The target is a protein annotated as a 4Fe-4S ferredoxin from the Methanobacteriaceae, or possibly one domain of it. The site is largely helical, with adjoining strand and loop residues, and mixes hydrophobic side chains with charged ones. The binder is an antibody Fv, whose heavy (HC) and light (LC) chains are each numbered sequentially. Every structure here is computed, and every verdict on binding comes from a prediction about the interface, not from a measurement.

Target sequence: MKCENVIRNVIETECEDYYLGMVDLSRVENSIIEKYGSLIDEYPRAISIGITLPYMIPDELSRTKKQPYDVTNCQLKSITSHLSRLIEQEGYQALAMPKARKMNDASDISFHEVVAHLADLGEIEKNLLVTPEVGSKVNWGTILTNAPI

Starting design: VH: DVQLQESGPSLVKPSQTLSLTCSVTGDSITRDQWSWIRKFPGNRLEYMGFVSHDGRTFYNPSLKSRISITRDTSKNQYYLDLNSVTTEDTATYYCANDDTGYWGQGTLVTVSA VL: DIVLTQSPATLSVTPGNSVSLSCRASQSVKFFLHWYQQKSHESPRLLIKYADELESGIPSRFSGSGSGTDFTLSINSVETEDFGMYFCQQTFTQPKTFGGGTKLEIK

At the start, the heavy chain faces the target's K66, V71, C74, K77, S78 and E14. The light chain meets L39, E42, Y43, L95, M97, P98 and R101. Binder residues always carry an HC or LC label, and unlabelled residues are the target's. Each step modifies the incumbent, the best design so far.

## Step 1: HC D32F and HC T100V

The variant with HC D32F and HC T100V, modelled in complex with the target, is seemingly a far weaker binder. In the incumbent, HC D32 in CDR-H1 forms a salt bridge with K66 and rests against C74, while HC T100 in CDR-H3 only grazes R101. Both substitutions replace polar groups with hydrocarbon, but the variant has no reliable pose to show which matters. The starting design stays.

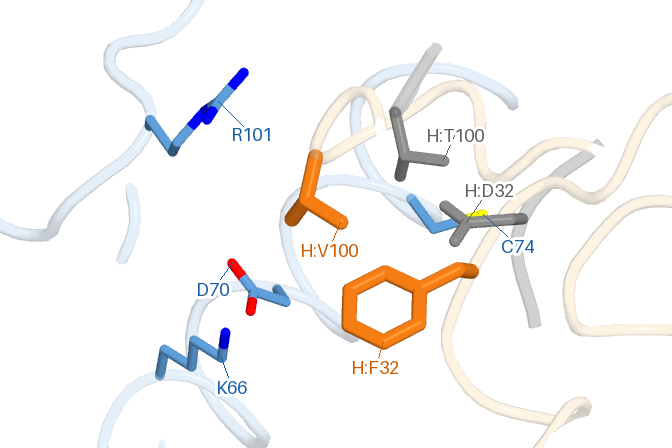
HC D32F and HC T100V with target K66, D70, C74 and R101; in the close-ups, old side chains are gray, new ones orange and target residues blue. These views use one predicted model apiece and draw its polar contacts as dashes; the description keeps to bonds found in a majority of the models.

## Step 2: LC F32L and LC S56Y

The variant with LC F32L and LC S56Y should bind much less tightly than the incumbent. LC F32 in CDR-L1 lies against L95 and P98, whereas LC S56 in CDR-L2 has no lasting contact. Leucine may cover that hydrophobic surface less well than a ring, but the variant cannot be placed with confidence, and the tyrosine could also contribute. Neither substitution is kept.

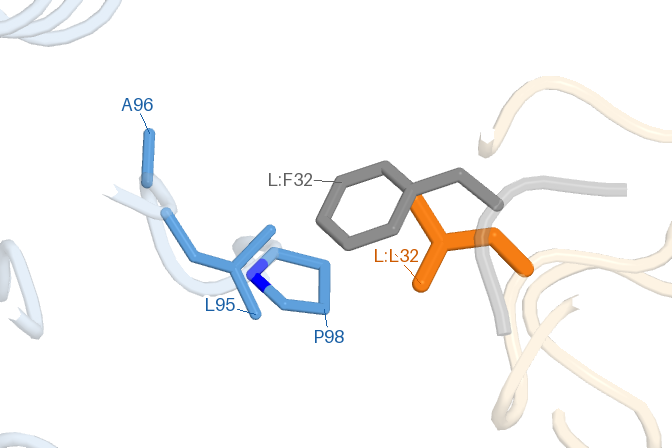
LC F32L with target L95, A96 and P98.

## Step 3: LC F31I

Now, when it comes to LC F31I, predicted binding gets much worse. The original CDR-L1 phenylalanine packs against L39, M97 and P98, and without it no dependable pose emerges. Isoleucine is also hydrophobic, but it is shorter and branches near the backbone, so the patch probably needs the reach and flat face of a ring. The phenylalanine stays.

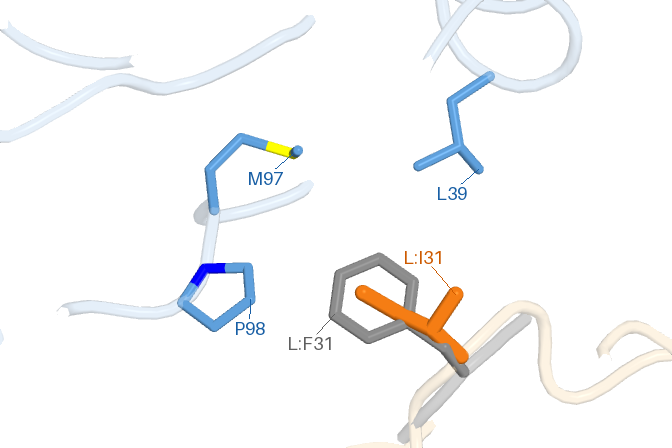
LC F31I with target L39, M97 and P98.

## Step 4: LC K30R and LC Y50W

The variant with LC K30R and LC Y50W shows far poorer predicted binding. LC K30 in CDR-L1 lies along L39 and Y43 and pairs its charge with E42, while LC Y50 in CDR-L2 rests on P98. Each substitution keeps the chemical class but adds bulk, which a close fit may not tolerate. With the variant's pose uncertain, neither can be singled out, and both are dropped.

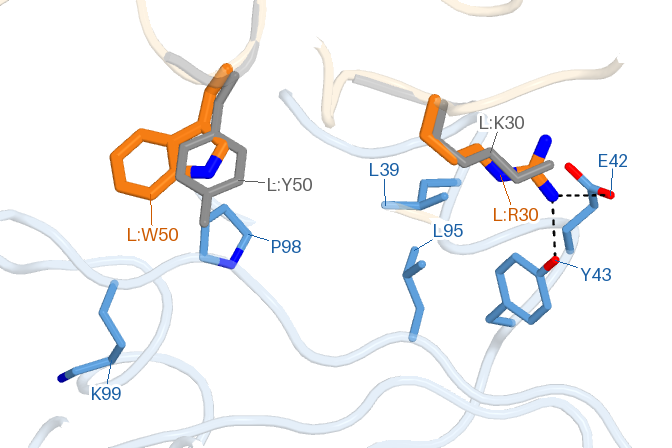
LC K30R and LC Y50W with target L39, E42, Y43, L95, P98 and K99.

## Step 5: HC R31F

The HC R31F variant, modelled with the target, is seemingly a stronger binder. The CDR-H1 arginine touches K66 and V71, whereas phenylalanine packs against V71 and C74. A nonpolar ring plausibly suits those nonpolar neighbours better, and it also removes a positive charge from beside a lysine. This variant becomes the incumbent.

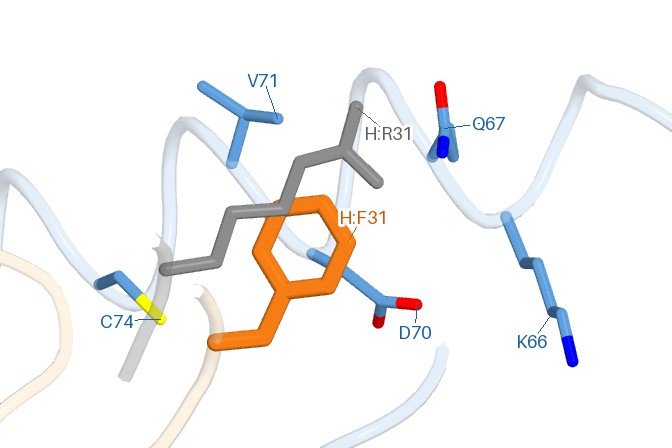
HC R31F with target K66, Q67, D70, V71 and C74.

## Step 6: LC E53D and LC T91V

The variant with LC E53D and LC T91V should bind more tightly than the incumbent. In CDR-L2, LC E53 has no stable contact, but the aspartate packs against R101, forms a salt bridge with it, and hydrogen-bonds to the backbone of R101 and K102. The shorter side chain seems to put the same charge in a more useful place.

LC 91 in CDR-L3 makes no steady contact as either residue. The contacts therefore point to the aspartate, although an indirect effect of the valine cannot be excluded. Both are carried forward.

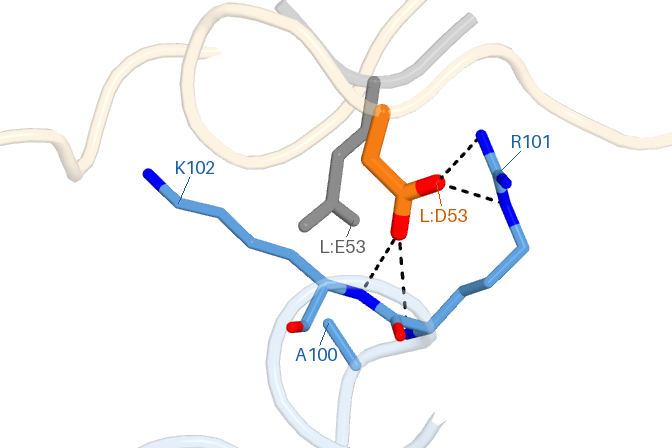
LC E53D with target A100, R101 and K102.

## Step 7: HC D32F

When it comes to HC D32F alone, predicted binding stays about where it was. In this incumbent the aspartate pairs with K77, and the phenylalanine gives that up for a glancing contact with C74. The salt bridge thus appears dispensable here. The loss in step 1 may have come from HC T100V or from the combination, though the surrounding design has also changed since then. The incumbent keeps its aspartate.

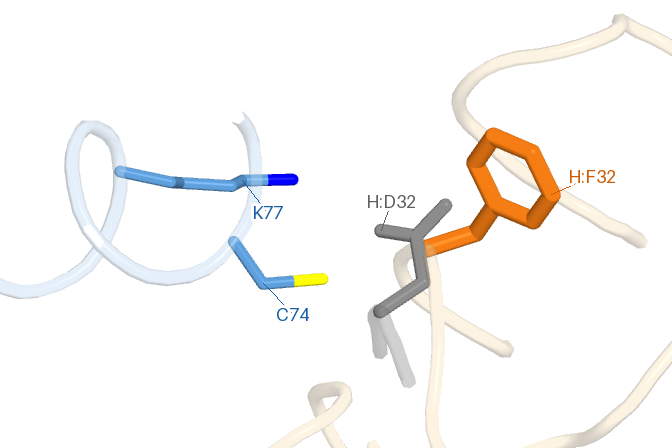
HC D32F with target C74 and K77.

## Step 8: LC F31L

The LC F31L variant shows poorer predicted binding. The phenylalanine now lies against M97, P98, K102 and M103, while leucine settles against Y36 and L39 instead. Leucine finds hydrophobic partners but leaves the stretch around P98 behind. As with isoleucine, an aliphatic side chain seems an inadequate stand-in for the ring, and the substitution is rejected.

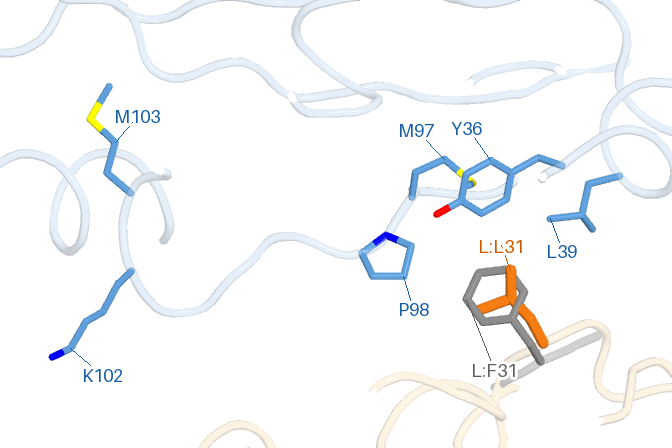
LC F31L with target Y36, L39, M97, P98, K102 and M103.

## Step 9: HC F31N and HC T57I

Modelled in the complex, the variant with HC F31N and HC T57I is seemingly a weaker binder. The incumbent's HC F31 spreads across L61, T64, K66, V71 and C74, but asparagine retains only K66 and C74. HC 57 in CDR-H2 has no steady contact before or after, and LC F31 picks up Y36. Lost hydrophobic packing at HC 31 is the likelier cause, though the pairing leaves this unproven. The incumbent stands.

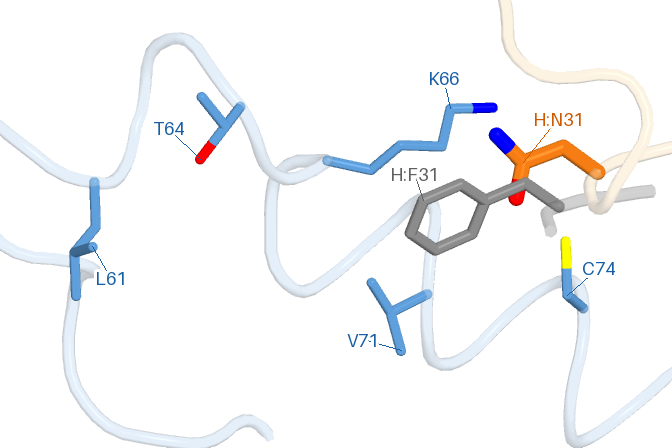
HC F31N with target L61, T64, K66, V71 and C74.

## Step 10: LC F32M and LC D53I

The variant with LC F32M and LC D53I should bind less tightly than the incumbent. Methionine only brushes L95, where the ring packed against both L95 and P98. Isoleucine can make neither the aspartate's salt bridge with R101 nor its hydrogen bonds to the target backbone, and merely grazes A100. Either loss could explain the result, and neither substitution is retained.

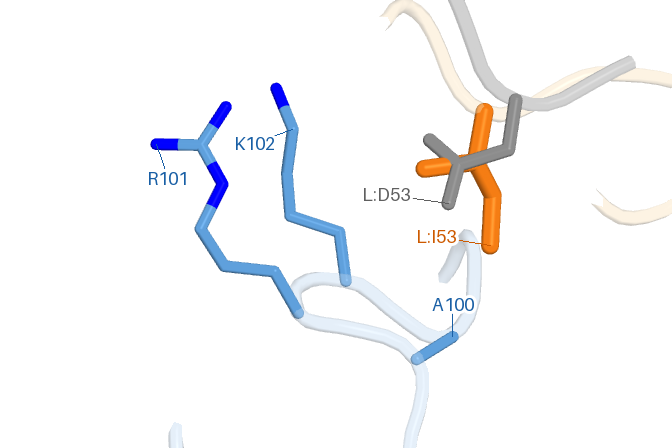
LC D53I with target A100, R101 and K102.

## Step 11: HC S28D

Now, with HC S28D, predicted binding stays roughly where it was. Serine and aspartate both touch T64 from CDR-H1, and the added charge finds no salt bridge. HC F31 loses contact with L61 at no evident cost. The incumbent is unchanged.

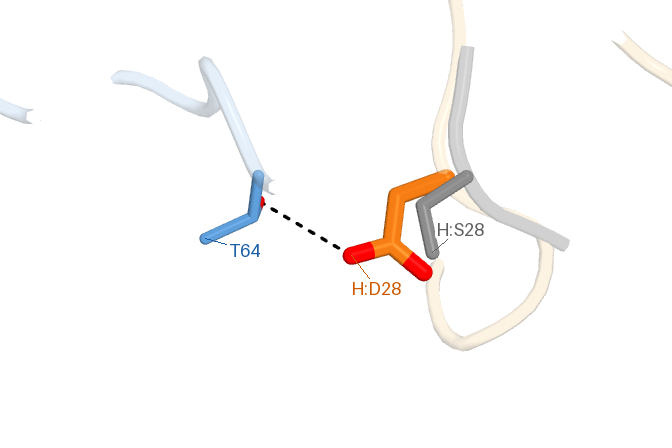
HC S28D with target T64.

## Step 12: HC F31L and HC R56D

The variant with HC F31L and HC R56D shows better predicted binding. Leucine keeps the contacts with L61, K66, V71 and C74, giving up only T64, so this patch apparently does not require a ring. HC 56 in CDR-H2 has no steady contact as either arginine or aspartate. Elsewhere, LC F31 gains Y36, and LC D53 loses its hydrogen bond to the R101 backbone.

These contacts do not clearly explain the gain, and neither substitution can claim it alone. Both enter the new incumbent.

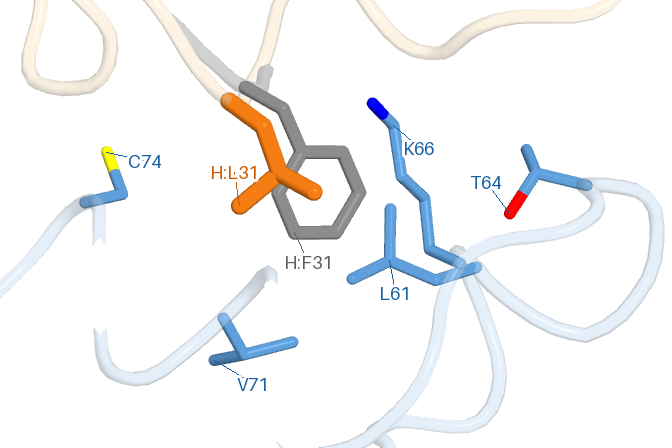
HC F31L with target L61, T64, K66, V71 and C74.

## Step 13: HC H53K and LC F31I

The modelled variant with HC H53K and LC F31I is seemingly a much weaker binder. In CDR-H2, lysine trades the histidine's packing on C74 for a salt bridge with E14. LC I31 keeps Y36, L39 and P98 but loses M97.

Nearby contacts loosen too: LC F32 leaves P98, LC Y50 leaves A100, and LC D53 no longer packs against K102. The heavy chain's gains, HC D27 against K66 and HC D32 with C74 and K77, evidently do not compensate. Step 3 makes the isoleucine the main suspect, but the lysine is not tested separately. Both are discarded.

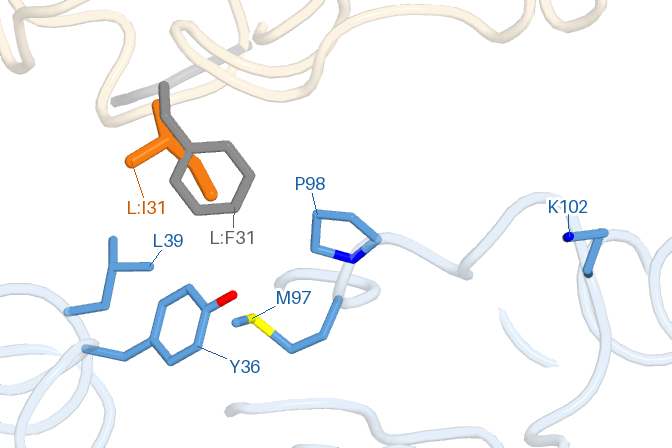
LC F31I with target Y36, L39, M97, P98 and K102.

## Step 14: HC L31N

The HC L31N variant should bind far less tightly than the incumbent. Leucine sits against L61, K66, V71 and C74, whereas the similarly sized but polar asparagine scarcely reaches C74. HC D27 also loses its salt bridge with K66, and LC K30 its contact with Y43, although HC D32 gains a salt bridge with K77. This single substitution supports the inference from step 9 that HC 31 needs hydrophobic character. Leucine stays.

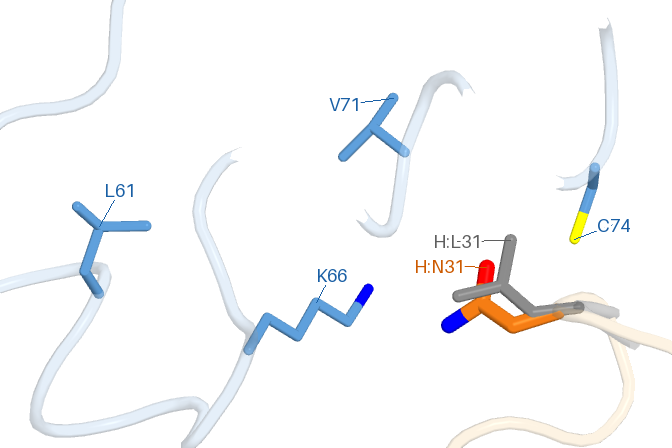
HC L31N with target L61, K66, V71 and C74.

## Step 15: HC D99L and LC F32L

When it comes to HC D99L with LC F32L, predicted binding gets far worse. HC D99 in CDR-H3 forms a salt bridge with K77 that leucine cannot make, and LC F32 again gives up its ring beside L95 and P98. No trustworthy pose results. Because LC F32L also features in the large loss at step 2, this result cannot establish how much the salt bridge matters. Neither substitution is kept.

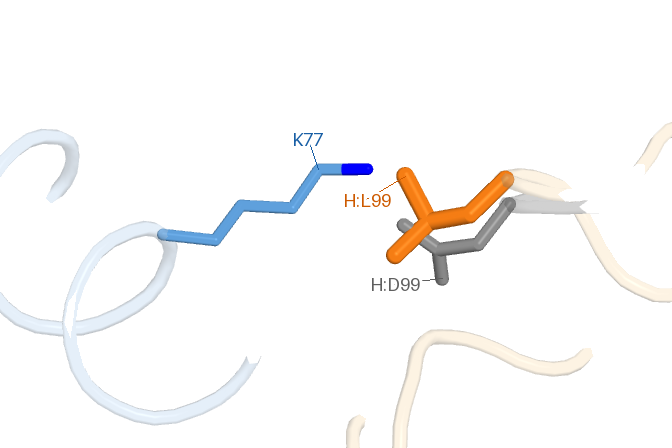
HC D99L near target K77, with the variant laid onto the earlier design's pose.

## What the target asks of a binder

The best design is the incumbent from step 12, which differs from the start by HC R31L, HC R56D, LC E53D and LC T91V. It is predicted to bind far better than the starting design, with a confidently modelled interface.

Final design: VH: DVQLQESGPSLVKPSQTLSLTCSVTGDSITLDQWSWIRKFPGNRLEYMGFVSHDGDTFYNPSLKSRISITRDTSKNQYYLDLNSVTTEDTATYYCANDDTGYWGQGTLVTVSA VL: DIVLTQSPATLSVTPGNSVSLSCRASQSVKFFLHWYQQKSHESPRLLIKYADDLESGIPSRFSGSGSGTDFTLSINSVETEDFGMYFCQQVFTQPKTFGGGTKLEIK

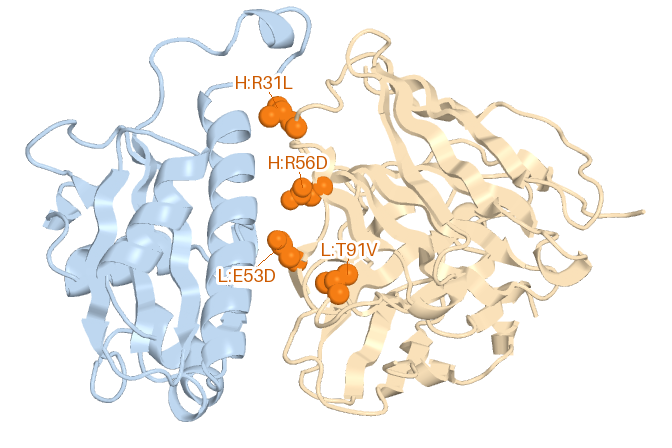
The whole final complex, with the target pale blue, the binder pale orange and side chains that differ from the start as orange spheres.

The predictions favor hydrophobic contact on both chains, with different requirements. At HC 31, facing L61, V71 and C74, leucine or phenylalanine serves, while arginine and asparagine fare worse. At LC 31, facing Y36, L39, M97 and P98, phenylalanine is preferred over both leucine and isoleucine. Phenylalanine also looks best left at LC 32, against L95 and P98, though it is only ever replaced alongside another substitution.

Around these patches, the favored design meets the target's basic residues with aspartates: LC D53 with R101, LC D52 with K102, HC D27 and HC D32 with K66, and HC D99 with K77. LC D53 has the most support, albeit from paired substitutions, while HC D32 appears replaceable. LC K30 supplies the opposite charge for E42, and LC Y50 lies along P98, A100 and K102.

The predictions argue against a polar residue at HC 31, against replacing the CDR-L1 rings with aliphatic side chains, and against enlarging LC 30 and LC 50 together. They also caution against trusting a new salt bridge to make up for lost packing.